Fitting a helical minibinder to a DUF3077 protein

The target was a DUF3077 domain-containing protein from Gammaproteobacteria, or possibly one domain of it. Its site was a largely helical surface, rich in leucine and isoleucine and bordered by charged side chains.

The target sequence: MTNTTRTNQELPFTPLNSDPQNTTNPVLYYDPNASIDDIYECAVFRLKAIISLLKNLDSYKDDPETINTLVSISTPLINEALTLLEELNPIALKLRLETQP

The starting binder, 90 residues long: SIREKFIKILKLIVTVLEEIAKIVKKSKSVEIVIGLSTVNKSFDSKRDIIISAVEIFKGDEEKDELYEKYKERFESAKEAIEEKIKEIEQ

In silico complex, binder last:
Amino acid sequence: MTNTTRTNQELPFTPLNSDPQNTTNPVLYYDPNASIDDIYECAVFRLKAIISLLKNLDSYKDDPETINTLVSISTPLINEALTLLEELNPIALKLRLETQP
Amino acid sequence: SIREKFIKILKLIVTVLEEIAKIVKKSKSVEIVIGLSTVNKSFDSKRDIIISAVEIFKGDEEKDELYEKYKERFESAKEAIEEKIKEIEQ
């Protein structure tokens, strides 16, 4: 047992990819050992929020500031949802489920 | 069931793309079309994961029909968005 390691490589959490253009300096993390249901619900929540936002866009004017805001909000939510879905990798998940007592 | 979770995820992704397609089809703004097409492209690298999950966890004929329905809608939505982009670039 050593107490000298303080790198992100030894943390029990995985980087949450909110910005696909900057993958070398992660700030946000998630727990990859969270339950399948919790990871699933977290991803679903983000996708549903984006759907709600898109359904309401028709009521806005064609305004560059509004569009920039929409993209700025939607992009990190989508990439976070996709990162969480990557944690549910279907091949690894199926193997894990088949080996449970 | 885990298969049901992955089908629901595919449905949500399809819904996002279909909402984007509706907006870009109506829009006269190049900025809206380009901005939303960028959001659409975020799904390109991850669709294979979702498709593989549904294939791996196939269970019965009804769920296979749902999967094929949503896969077809996914491709149709992306095609509609790409058609609008081509129109603007002309």

The binder met this site with its first two helices. All structures and changes in binding were computed, and none was checked by experiment. Each design carried swaps in the binder and was compared with its parent, the best design up to that point.

The first design combined E19T, E31D and L36F, and the predicted effect on affinity was detrimental. In helix 1, T19 still reached target L54 but lost K55. In helix 2, D31 let go of target P64, while F36 found V71. The new aromatic contact apparently did not cover the losses.

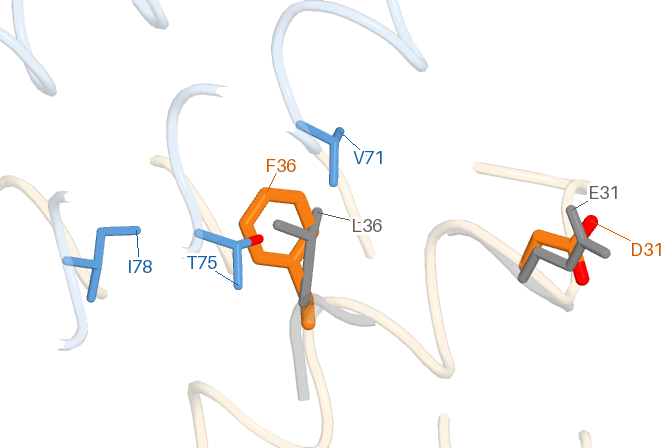
L36F and E31D near target V71, T75 and I78, with the old binder laid onto the new pose, old side chains gray, new ones orange and target residues blue. The close-ups each come from a single predicted structure, whose polar contacts are dashed; the text goes by what most predictions agree on, which may be fewer bonds.

With V16I and V24A, the modelled association seemed to improve. In helix 1, V16 had touched target I50 and I51, and isoleucine, one carbon larger, extended to L47 and L54. Position 24 made no lasting contact either way, so better filling of this hydrophobic patch was the likelier cause. This design became the parent.

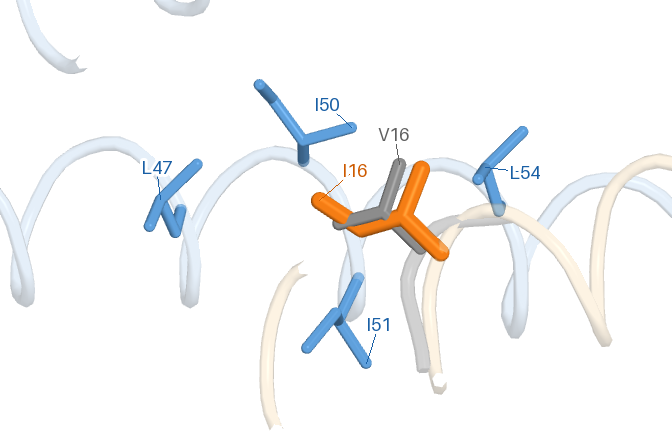
V16I among target L47, I50, I51 and L54.

Our calculations indicated that K5L, K46R and F57K strongly disfavored complex formation. Leucine at position 5 kept target Y40 but gave up I36 and the salt bridge to D37. In helix 2, R46 lost target N79 and L82, and K57 lost R96, which would tend to repel a lysine. The whole binder shifted.

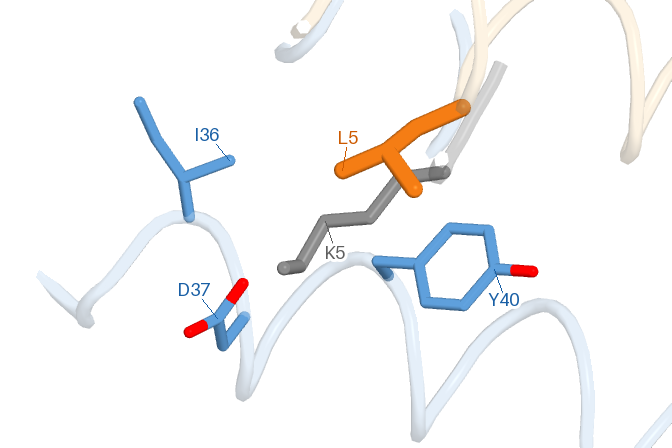
K5L beside target I36, D37 and Y40.

By the model's reckoning, the F6L, K8P and S29D variant was a much weaker binder than the parent. F6 had rested against target L85, L88, N89 and A92, and leucine held none of them. The loop residue D29 only grazed target P64. P8 removed a positive charge near target K48, but proline disrupts helical hydrogen bonding and may have distorted helix 1.

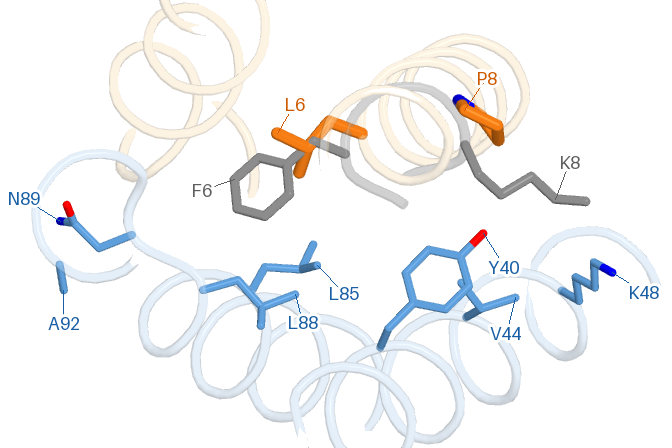
F6L and K8P with target Y40, V44, K48, L85, L88, N89 and A92.

All told, the S29A and F43H variant was predicted to bind far more weakly. Position 29 stayed clear of the target. F43, in helix 2, had lain against target I78 and L82, whereas histidine engaged neither and the pose moved. A polar ring probably suited that greasy surface poorly.

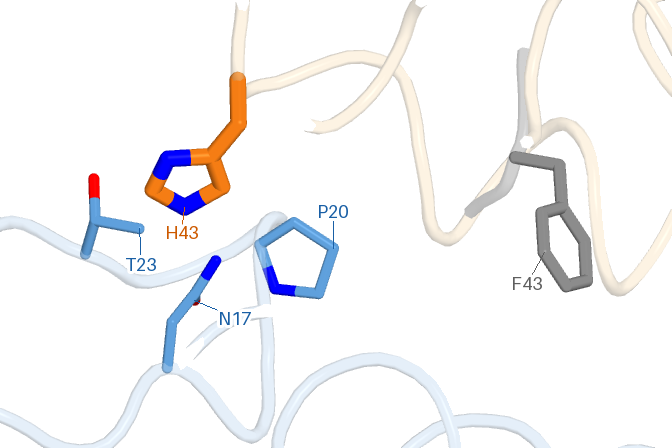
F43H with target N17, P20 and T23, the old binder overlaid on the new pose.

For E19A, I32Q and L36F, the expected effect on affinity was harmful. A19 lost target K55, Q32 kept I67 but lost D62, and F36 merely brushed V71. The binder's T38 and S42 also came off the target, suggesting a looser helix 2.

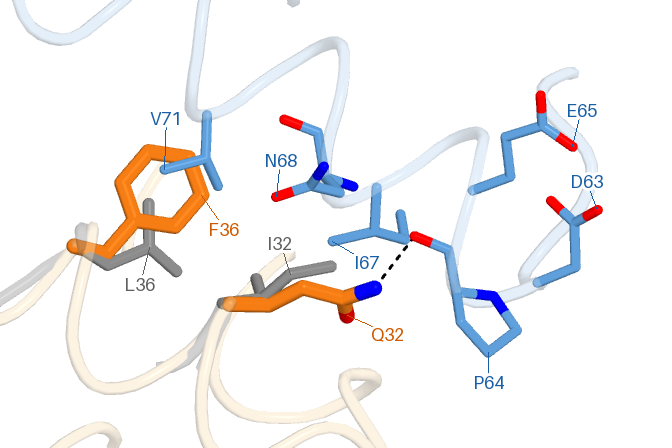
I32Q and L36F near target P64, I67 and V71, the old binder overlaid on the new pose.

With I49S and A53I, both in helix 2, the predicted association seemed to hold. Serine gave up target L85 and a backbone hydrogen bond to N89, but formed a hydrogen bond to E86. I53 touched target L85, as alanine had. Gains and losses may have cancelled, and the parent stayed.

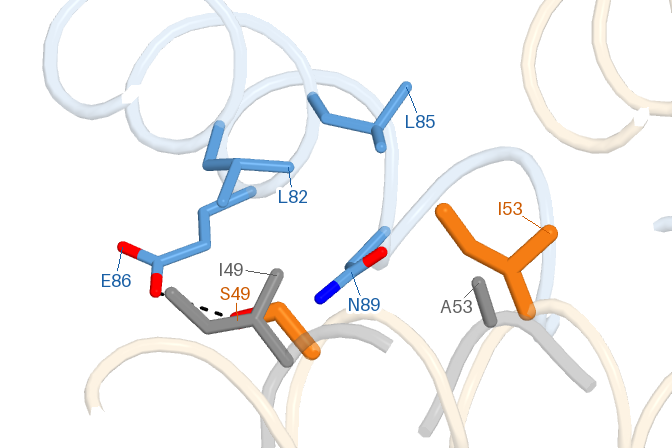
I49S and A53I beside target L82, L85, E86 and N89.

Calculations on E19L, K26H and S52Y indicated that they heavily disfavored the complex. L19 kept target L54 and K55 and added I51, but H26 lost the salt bridge to D58, and Y52 found no partner. The pose shifted and parts of helix 2 lost their grip. Extra hydrophobic contact perhaps counted for little against the loss of acid and base beside target K55 and D58.

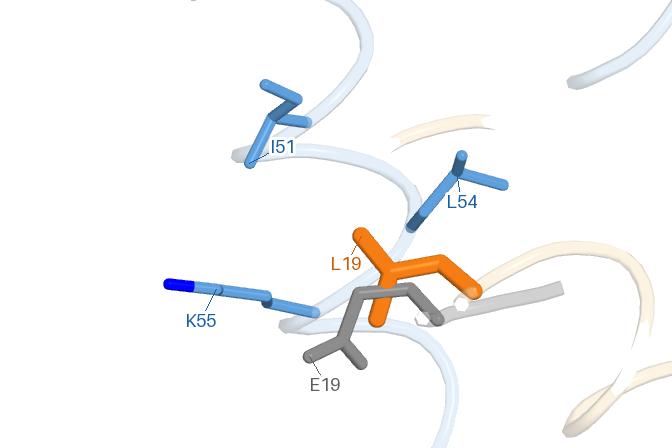
E19L against target I51, L54 and K55.

The model rated the L12K, A53L and F57Y variant a far weaker binder. K12 kept leucine's neighbors, target V44, L47, K48 and I51, but that put a charge among hydrophobic side chains and beside another lysine, probably at a cost. L53 still met target L85, while Y57 lost R96.

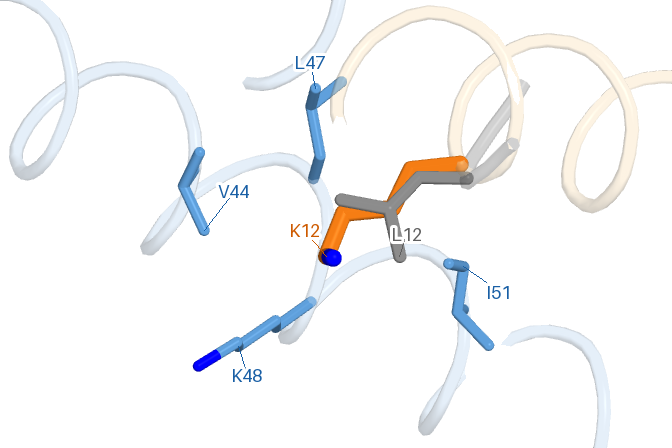
L12K among target V44, L47, K48 and I51.

On balance, the E31R and A53F variant was predicted to bind more weakly. Position 31 had no stable contact before or after. F53 lost alanine's contact with target L85 and the binder moved, suggesting that the ring was too bulky there.

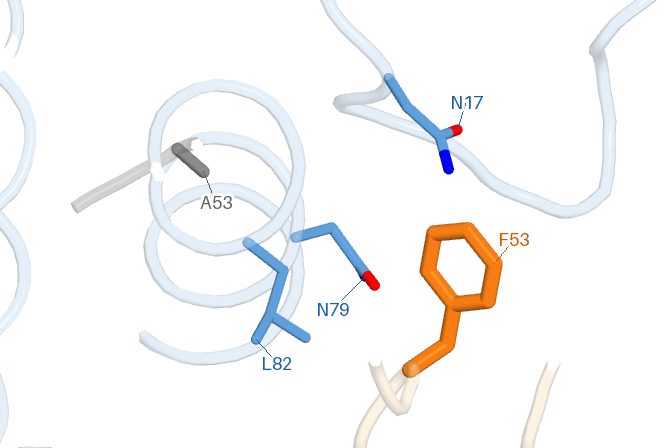
A53F with target N17, N79 and L82, the old binder overlaid on the new pose.

For E19K, F43W and S52T, the computed effect on affinity was severely detrimental. W43 kept target I78 and L82 and added L47, and T52 reached I91. However, K19 lost target K55, now a like charge, and the binder's T38 and S42 lost their contacts. Charge reversal or the larger ring could have been responsible.

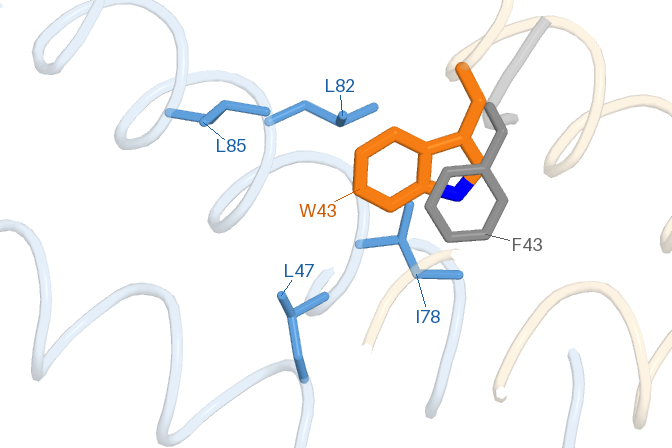
F43W among target L47, I78, L82 and L85.

With K5S and I56L, the modelled association seemed to deteriorate. Serine kept target Y40 but lost I36 and the D37 salt bridge. Late in helix 2, I56 had touched target N89, A92 and L93, with a backbone hydrogen bond to R96, whereas leucine met only I91. Either loss could have explained the decline.

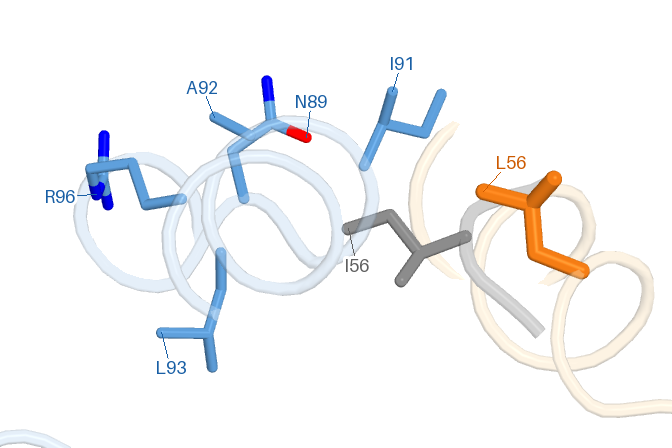
I56L near target N89, I91, A92, L93 and R96.

Our calculations suggested that E19D and L36F worked against complex formation. F36 now settled against target L54, L57 and L70. D19 kept its negative charge but, being shorter, no longer reached target K55. Every design with F36 had also shortened residue 19, so their effects could not be separated.

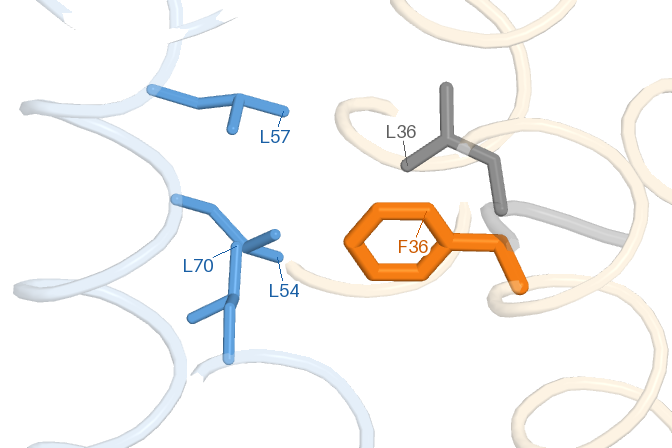
L36F against target L54, L57 and L70.

In the model's estimation, the K5R, K8N and V39N variant bound much less well than the parent. R5 preserved the salt bridge to target D37, and N8 hydrogen bonded to Y40. But N39 lost valine's light touch on target S74 and I78, the binder's F43 left I78, and the pose shifted. A polar amide may have unsettled the middle of helix 2.

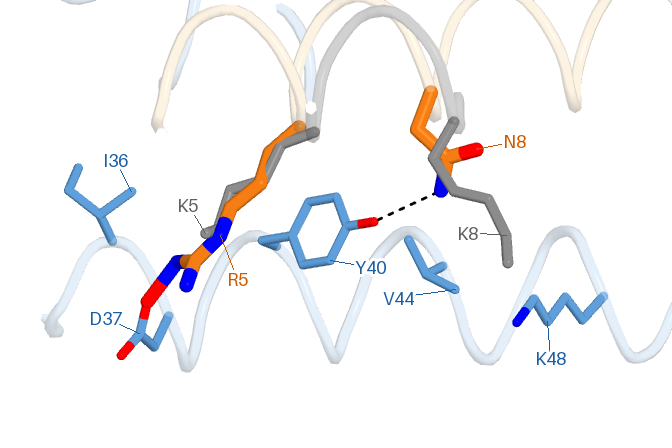
K5R and K8N with target I36, D37, Y40, V44 and K48.

Overall, the V39I and K58M variant was predicted to bind no differently. I39 made firmer contact with target S74 and I78, while the loop residue M58 lost a faint contact with R96. The position seemed to accept a larger hydrophobic group without clear reward, and neither swap was kept.

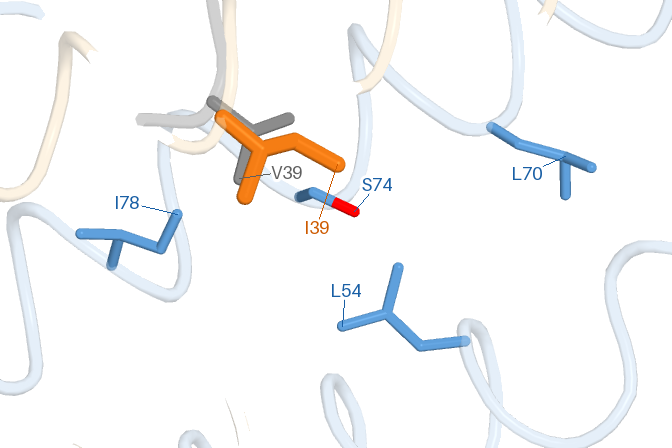
V39I near target L54, L70, S74 and I78.

For E19L with F43H, the predicted effect on affinity was very unfavorable. L19 again added target I51, while H43 again lost I78 and L82 and the binder moved. The repetition pointed to histidine, although it was never tried alone.

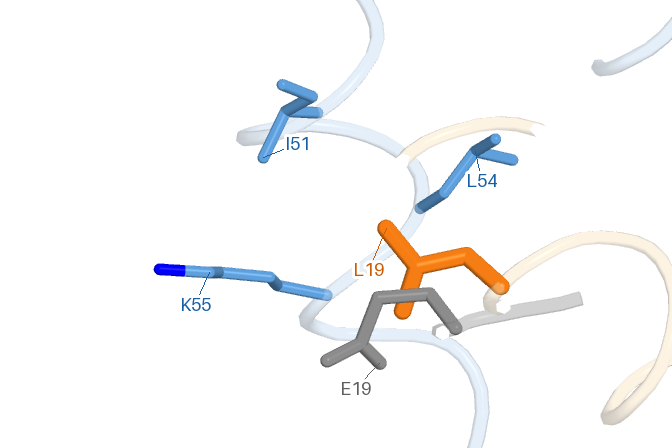
E19L beside target I51, L54 and K55.

With K5R and F6Y, the computed association appeared unchanged. Arginine kept the salt bridge to target D37. Tyrosine lost target L88 and A92 but hydrogen bonded to the backbone of L85. The parent stayed, and R5 now looked less likely to have caused the earlier drop with K8N and V39N.

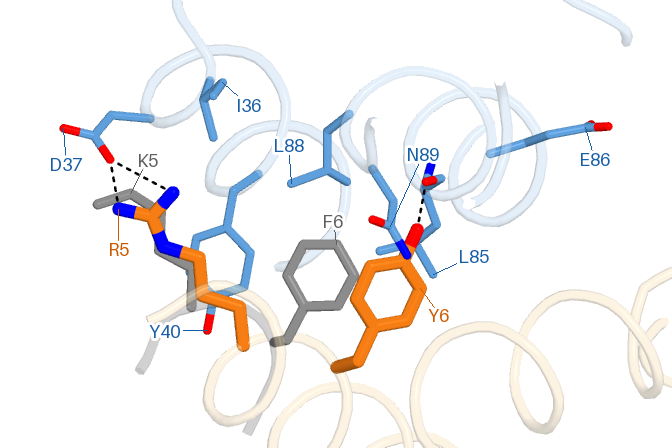
F6Y and K5R with target D37, Y40, L85, L88 and N89.

The calculations indicated that I16W, F43M and F57W disfavored the complex. W16 lost target L47 but reached I78 and hydrogen bonded to S74. M43 only skimmed target I78 and L82, and W57 lost R96. The wider reach at position 16 apparently failed to offset the thinner packing from helix 2.

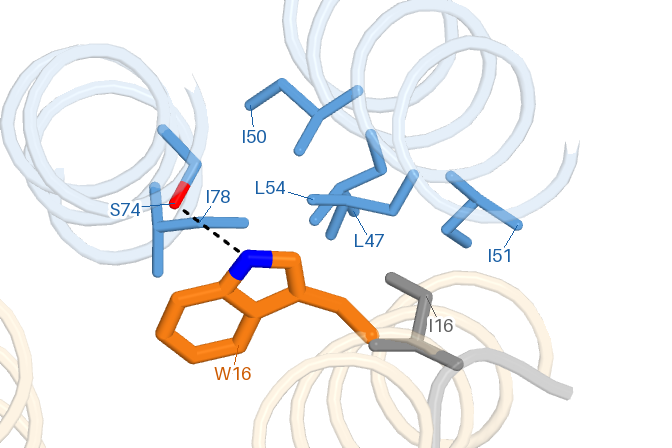
I16W among target L47, I50, I51, L54, S74 and I78.

By the model's reckoning, the F6Q, E31D and S42A variant was a stronger binder than the parent. Q6 traded the ring's packing for a hydrogen bond to target N89, while the binder's I2 gained I36, L88 and I91. D31 now touched target P64 and I67, which it had not done in the first design. A42 kept target I78, and alanine generally stabilizes helices. No swap could be credited alone, and all three were kept.

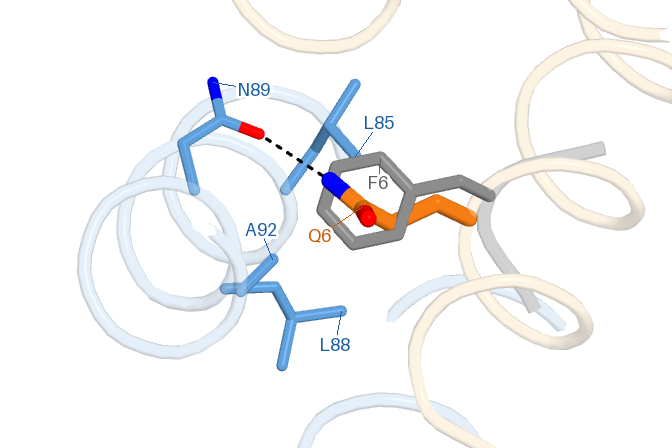
F6Q beside target L85, L88, N89 and A92.

That design was the best overall. It carried F6Q, V16I, V24A, E31D and S42A, had a confidently modelled interface, and was predicted to bind far better than the starting binder.

The final sequence: SIREKQIKILKLIVTILEEIAKIAKKSKSVDIVIGLSTVNKAFDSKRDIIISAVEIFKGDEEKDELYEKYKERFESAKEAIEEKIKEIEQ

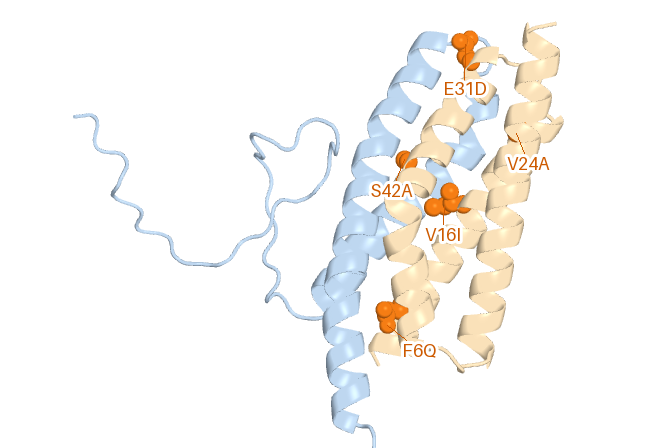
The final complex, with the target pale blue, the binder pale orange and side chains that differ from the start as orange spheres.

So what did this target want? Since swaps always came in groups, the lessons were inferences. The predictions favored a hydrophobic core, with binder I9, L12, I13 and I16 along target Y40, V44, L47, I50 and I51. Helix 2 completed it with F43 against target I78, a small residue at 53 against L85, and I56 and F57 near A92 and R96. Around that core, they favored a long positive side chain at binder position 5 for target D37 and glutamate at 19 beside target K55. Glutamine at binder position 6 for target N89, aspartate at 31 and alanine at 42 did well together.

The predictions went against designs with proline in helix 1, a charge at binder position 12, polar groups at 39 or 43, a ring at 36 or 53, or any tested replacement for E19, F43 or F57. Larger side chains often added contacts without improving predicted binding, while modest filling of the hydrophobic patch, with its charged partners intact, fared better.